The starting design was an 81-residue helical minibinder set against a NUDIX domain-containing protein from Thiomicrorhabdus. All structures and binding changes described here are computational predictions, not experimental observations.

Target sequence: MVRSKNTAKGVLIEHDKILFIRKEYSDGRRIYTLPGGTQEPGEALQDTVVREVWEEVGARVRVKGLAKVYEHQRPSKSDPQTLKHKVEFAFVCELTEPYTPHNGSHPDPSQVDVEWLTLGELADKTLDPRPLADLLQDISKHVGPLYRNLLD

Starting binder: SDEDPEEVQRLAEQMIALLVFLEEVLHDDGSEGDLPKAVLVDDQKRLVIAGKAMLKNGERSVSKLRDMRQRLQEMVAKVLQ

Here is the predicted structure of the unmutated complex.
């Protein structure tokens, strides 16, 4: 069985830094992700990203544009006979008011912090999805295809 | 005793394994709106938060750790059903 979901991710850029969520799992793994989440029924994707950014990191943003669409798939952890298929839409967003990084009102249980990081600072970090640093490099240089197939 | 350090360590290690599984499930399936697990997602989140806090705070009560380990085991069983 394949179950598909649309997700929207926010790429918030301040000078040469991008806003990340840092997750820490109980076995000590540290993983960095973009703020964002799953589209709800009846919701436009740009409203998804604004809502999820507010919920997760407490930032007020507006959407500047769609920068990447990528899709990936992995066996469900809870049901290995089901494939979880995600189509992710990465929007460049801008802050509409002053912001200092903090956890929002509805952080993921593994979310421990929110941080501004440069692309260079990502080199020693584990990202999800794994090629996220390459995607963000393309976005910041305004190069590369809009769509990336990561279904391997 | 209720503060046997070897038993505390053993229970903490078991809890870590159970929490990691649930954290990975929430990463894969914890987006709101998934039908089979939607009712339990908030319960999973609350239990994971409580278990992680217990470990972070250095809980040393064997009885409290055993109770939490049992609750985590029951949640893992529900998720795998």
């Amino acid at each position: 069985m394949v179950r598909s979901k649309n997700t929207a991710k926010g790429v918030l850029i301040e000078h040469d830094k991008i806003l990340f969520i840092r997750k820490e799992y109980s076995d000590g793994r540290r993983i960095y992700t973009l703020p964002g989440g799953t589209q709800e029924p009846g919701e436009a994707l740009q409203d998804t990203v604004v809502r999820e950014v507010w919920e997760e990191v407490g930032a007020r943003v507006r959407v500047k544009g769609l920068a990447k669409v990528y899709e990936h798939q992995r066996p469900s952890k809870s049901d290995p006979q089901t494939l979880k298929h995600k189509v992710e839409f990465a929007f460049v967003c801008e802050l509409t008011e002053p912001y200092t990084p903090h956890n929002g009102s509805h952080p993921d249980p593994s979310q421990v912090d929110v941080e501004w990081l440069t692309l260079g600072e990502l080199a020693d970090k584990t990202l999800d999805p794994r090629p996220l640093a390459d995607l963000l490099q393309d976005i910041s240089k305004h190069v590369g295809p809009l769509y990336r197939n990561l279904l391997d | 005793s209720d503060e046997d350090p070897e038993e505390v360590q053993r229970l903490a290690e078991q809890m870590i394994a159970l929490l990691v599984f649930l954290e990975e499930v929430l990463h894969d399936d914890g987006s709101e709106g998934d039908l089979p697990k939607a009712v339990l997602v908030d319960d999973q989140k609350r239990l994971v938060i409580a278990g992680k806090a217990m470990l972070k705070n250095g809980e040393r009560s064997v009885s409290k750790l055993r109770d939490m380990r049992q609750r985590l085991q029951e949640m893992v069983a529900k998720v795998l059903q």

The binder's first helix lay along target Y25, S26 and D27, with its E24 forming salt bridges to target R29 and K77. The following loop reached target T38 and K84, helix 2 rested on target P109, and helix 3 touched target S78.

## S31T + K52R

The first mutant, S31T + K52R, was expected to reduce affinity sharply. In the binder, loop residue S31 had hydrogen-bonded to target T38, and K52 in helix 2 to the backbone of target E24. Both swaps were conservative, but the mutant could not be placed reliably, leaving the loss unexplained.

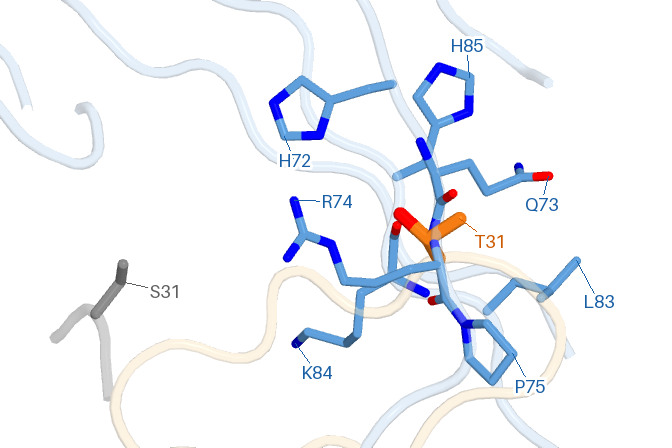
S31T overlaid on the parent pose near target R74 and K84, with the old side chain gray, the new one orange and target residues blue. Each close-up shows one of several predicted models, with close polar atoms joined by dashes; the description keeps to bonds found in a majority of the models.

## G30P + K52R

Predicted affinity also fell steeply with G30P + K52R. Proline restricts the backbone at a loop position where glycine had made no steady target contact. With no dependable pose, its effect could not be separated from the arginine's.

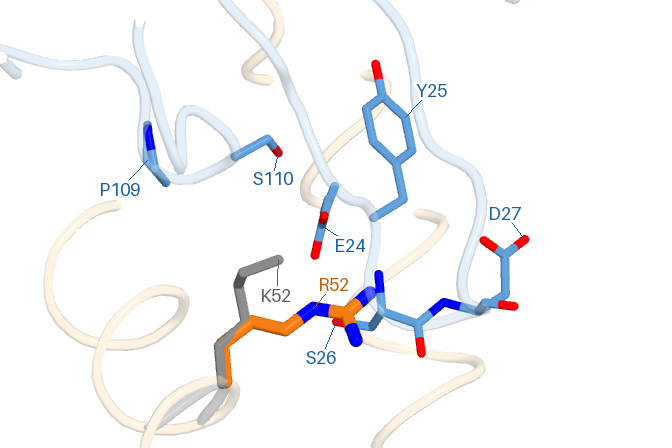
K52R overlaid on the parent pose near target E24 and P109.

## S31T + L40N + K52R

S31T + L40N + K52R was expected to enhance affinity, and became the parent sequence. T31 lay against target T38 without the old hydrogen bond, while R52 bonded to the backbones of both target E24 and P109, as arginine's branched tip allows. Binder H27 also gained packing against target K23.

Only L40N distinguished this mutant from the first, so it made the difference in this background. Neither residue at that loop position held a steady target contact, so the contacts do not explain why.

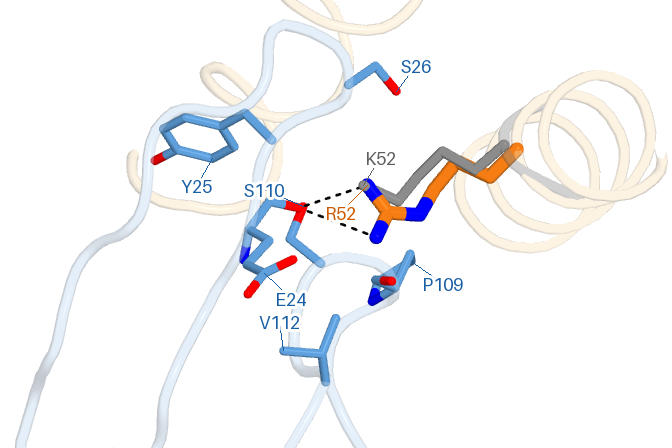
K52R beside target E24 and P109.

## V48W + R52H

V48W + R52H greatly decreased predicted affinity. In helix 2, V48 had rested on target P109 beside R52's backbone bonds. No reliable pose emerged; tryptophan may have been too bulky, or histidine too short to span both bonds.

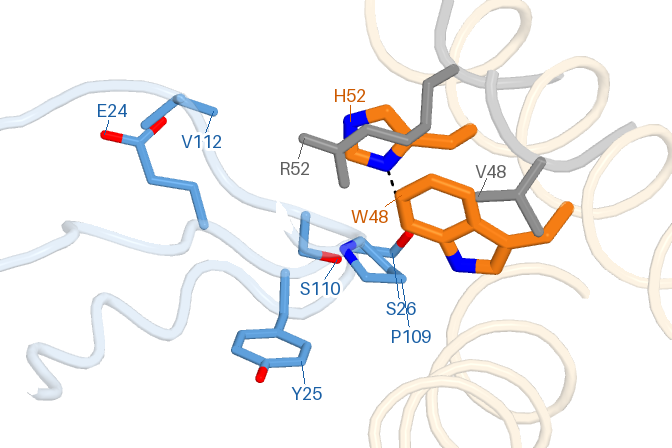
V48W and R52H near target E24, P109 and S110.

## L19F + G33S + L35Y

A large drop in predicted affinity followed L19F + G33S + L35Y. L19 in helix 1 had leaned on target S26, while loop residues G33 and L35 grazed target R3 and S78, respectively. All three side chains grew, but the pose was too uncertain to confirm crowding.

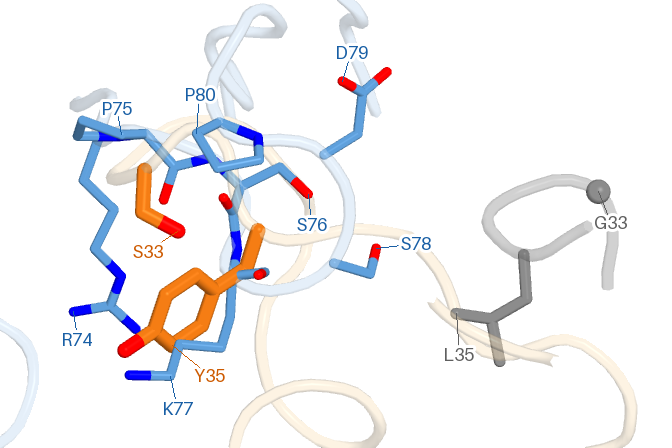
L35Y and G33S overlaid on the parent pose near target R74 through P80.

## I16K + H27F

I16K + H27F, both in helix 1, was expected to reduce affinity. I16 had packed against target S26 and D27, whereas lysine only brushed S26. F27 sat against target K23, T33 and D128 but could not make histidine's hydrogen bonds to K23 and D128. Binder D28 also lost the parent's salt bridge to target R74. The new packing apparently did not repay these losses.

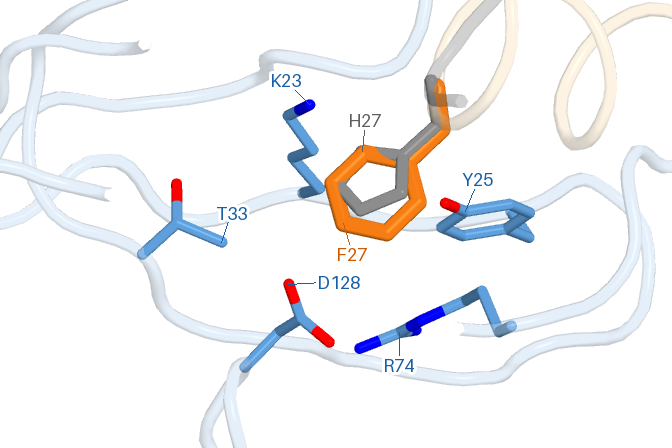
H27F among target K23, T33 and D128.

## D28T + D34N

With D28T + D34N, predicted affinity decreased sharply. D28, at the end of helix 1, had paired with target R74, while loop residue D34 had paired with target K5 and made a backbone hydrogen bond to target R3. The mutant had no trustworthy pose, plausibly because two negative charges facing basic residues were gone.

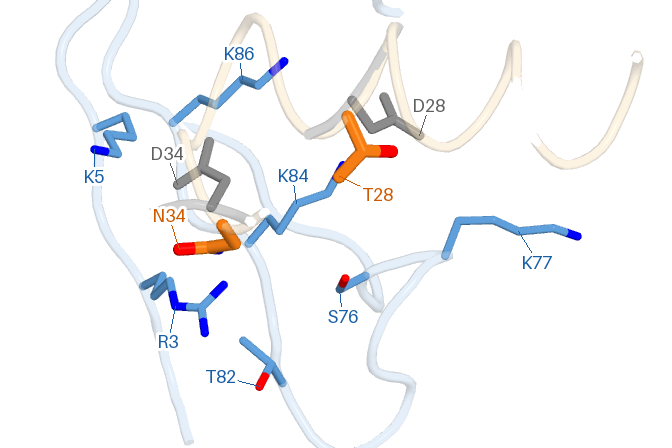
D28T and D34N overlaid on the parent pose near target R3, K5 and K84.

## F21Y + E23D + G33D

F21Y + E23D + G33D was expected to reduce affinity greatly. In helix 1, F21 had lain against target K77, and E23 had touched target Y25 and hydrogen-bonded to the side chain and backbone of target S26. A shorter aspartate might not reach, although the uncertain pose left the tyrosine and the new loop charge as suspects too.

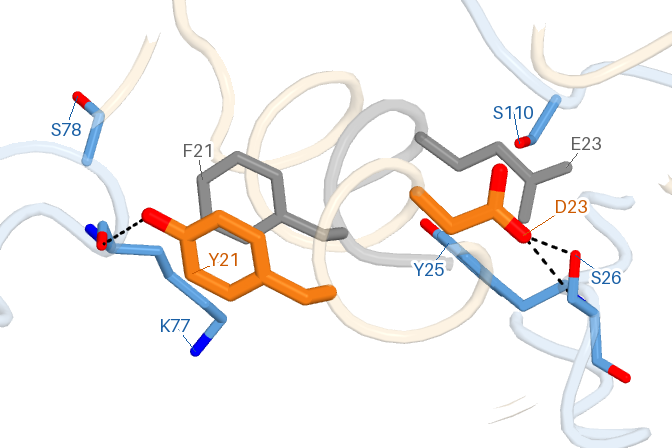
E23D and F21Y near target Y25, S26 and K77.

## I16H + L35S + V48M

Predicted affinity dropped far below the parent's for I16H + L35S + V48M. The mutations replaced branched hydrophobic residues at target S26 and D27, S78, and P109, respectively. Poorer packing is a possible cause, but no credible pose was available to check.

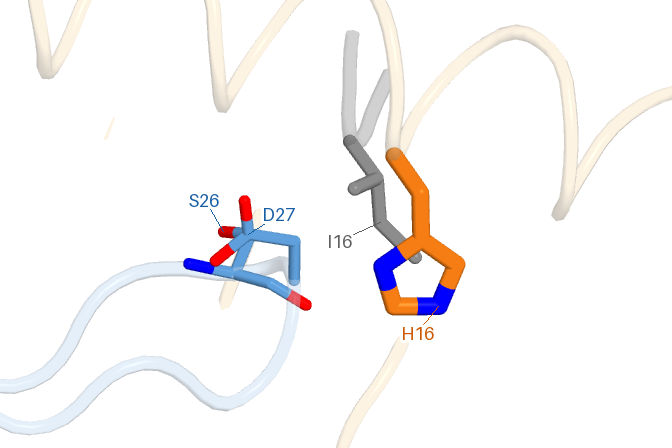
I16H beside target S26 and D27.

## V20D + D28W

V20D + D28W strongly decreased predicted affinity. V20 in helix 1 had nestled against target S26 and D27, where an aspartate could meet charge repulsion, and tryptophan could not keep the salt bridge to target R74. Either might explain why the mutant found no convincing placement.

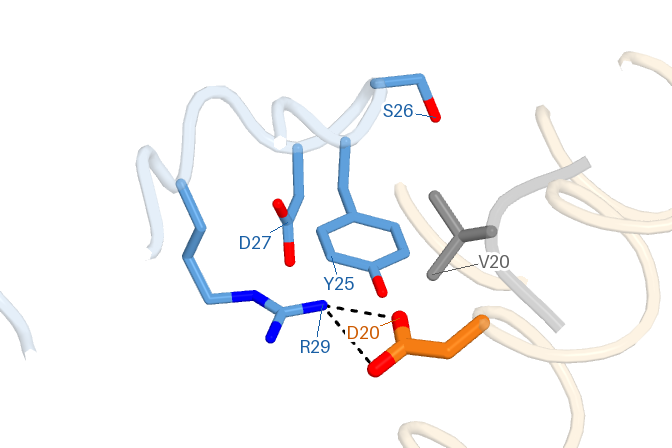
V20D near target S26, D27 and R29.

## E24D + D29G + I49H

E24D + D29G + I49H was expected to reduce affinity substantially. D24 kept the salt bridge to target R29 but lost the one to target K77. Loop residue D29 had hydrogen-bonded to target S76 and S78 and paired with target K84, whereas glycine merely grazed K84. In helix 2, H49 gave up isoleucine's contact with target P109. Each site lost something, so the blame may be shared.

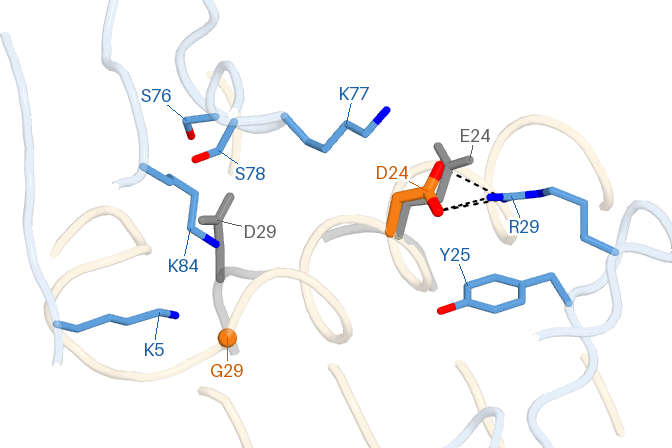
E24D and D29G near target R29, K77 and K84.

## L19Q + E23I + D28M

For L19Q + E23I + D28M, predicted affinity fell heavily. Glutamine replaced a leucine resting on target S26, and nonpolar side chains replaced the acids bonded to target S26 and R74. The pose was unresolved, but losing those polar links could account for the result.

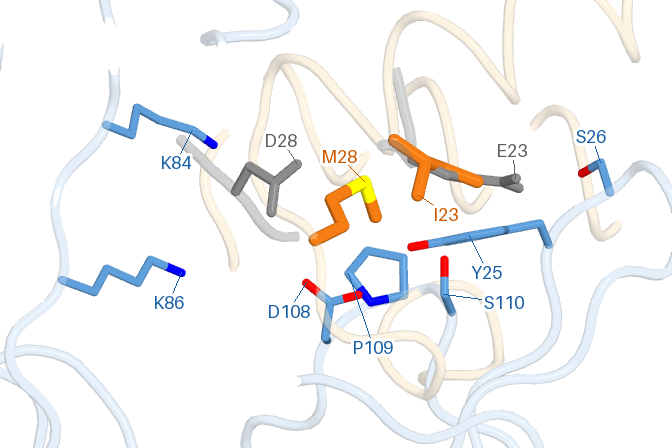
D28M and E23I overlaid on the parent pose near target Y25, S26 and K84.

## V20W + L26V + D28W

V20W + L26V + D28W brought a large decrease in predicted affinity. L26 in helix 1 had reached target P109, and valine shortened it, while tryptophans replaced the partners of target S26, D27 and R74. With no secure pose, excess bulk and lost charge remain only plausible causes.

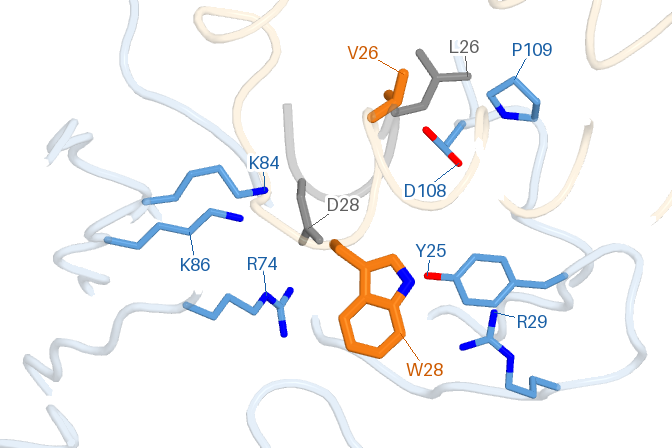
D28W and L26V overlaid on the parent pose near target R74, K84 and P109.

## D29N + E32G

The loop mutant D29N + E32G was expected to reduce affinity severely. D29 had formed a salt bridge with target K84, while E32 had no steady partner. The mutant's placement was unreliable; a less acidic, more flexible loop may have suited this basic surface poorly.

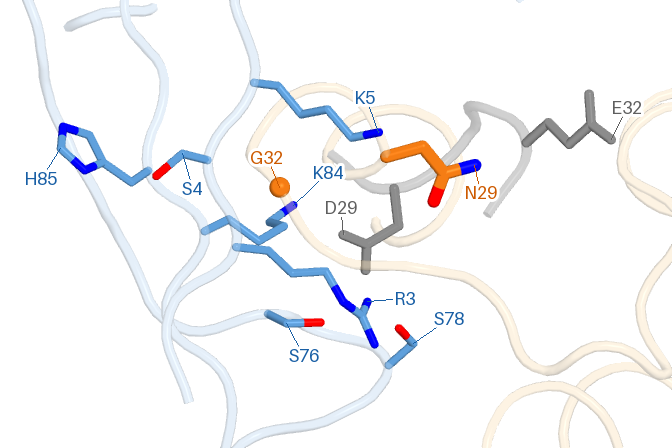
D29N and E32G overlaid on the parent pose near target K5, S76 and K84.

## E23V + D29E + D34W

Predicted affinity plunged with E23V + D29E + D34W. Valine could not reproduce E23's hydrogen bonds to target S26, nor tryptophan D34's salt bridge to target K5, and the acid facing target K84 grew longer. No clear pose showed which mattered most.

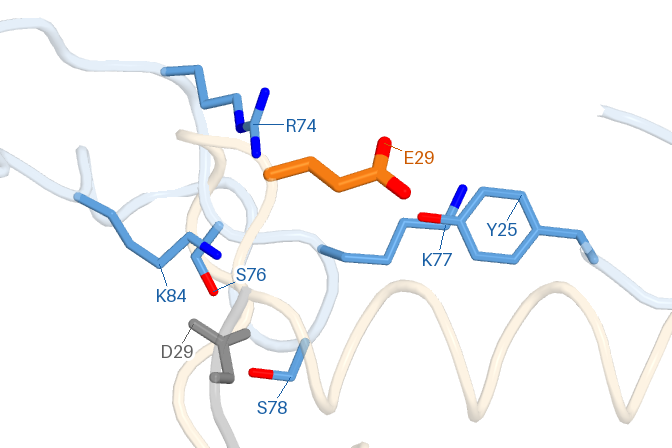
D29E overlaid on the parent pose near target S76, S78 and K84.

## F21Y + E23K + L80Y

F21Y + E23K + L80Y lowered predicted affinity by a wide margin. Tyrosines replaced F21, against target K77, and L80 in helix 3, which skimmed target S78. Lysine cannot accept hydrogen bonds from target S26 as glutamate can, a possible cause that the uncertain pose left open.

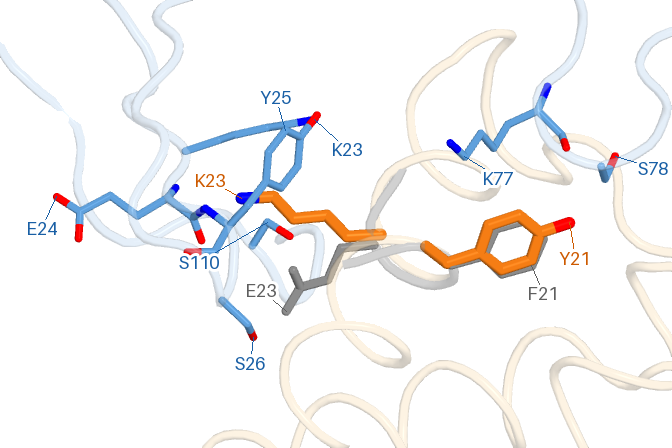
E23K and F21Y overlaid on the parent pose near target Y25, S26 and K77.

## G30P + L80K

G30P + L80K was expected to enhance affinity, and both mutations were kept. P30 lightly touched target K5 and K84, where glycine had no steady contact, and K80 skimmed target S78 as leucine had. Binder D29 changed more, trading its hydrogen bonds to target S76 and S78 and its packing against target K84 for a backbone hydrogen bond to target K5 and a hydrogen bond to target T38.

Proline may have reshaped the loop, but neither mutation was tested alone. G30P had also appeared in an earlier losing mutant, so any benefit probably depends on context.

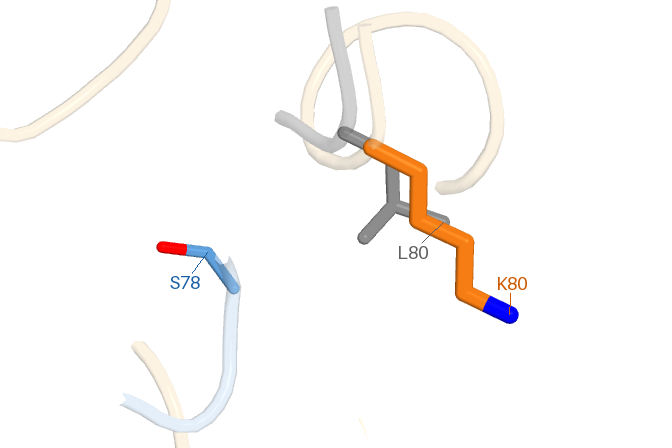
L80K beside target S78.

## The final design

The best design carried G30P + S31T + L40N + K52R + L80K. Its predicted affinity was far higher than the starting design's, and its interface was modelled with confidence.

Final binder: SDEDPEEVQRLAEQMIALLVFLEEVLHDDPTEGDLPKAVNVDDQKRLVIAGRAMLKNGERSVSKLRDMRQRLQEMVAKVKQ

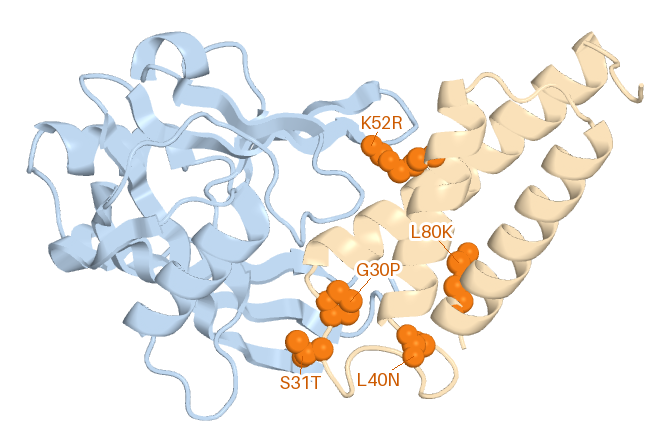
The final complex, with the target pale blue, the binder pale orange and side chains that differ from the start as orange spheres.

The predictions favor an interface carried by helix 1. Hydrophobic I16, L19 and V20 cover the target loop around S26, while F21 and V25 lie against target K77. Among them sit polar anchors: glutamate at 23 for target S26, glutamate at 24 for target R29 and K77, histidine at 27 for target K23 and D128, and aspartate at 28 for target R74.

They also favor an acidic loop that keeps D29 and D34 near target K5, with P30 and T31 between them and N40 further along. Target P109 is best served by aliphatic L26, V48 and I49, with R52 bonding to the nearby target backbone. Removing or resizing the interface acids, or putting bulky or charged groups at the hydrophobic contacts, looks best avoided, although these warnings all come from mutations made in combination.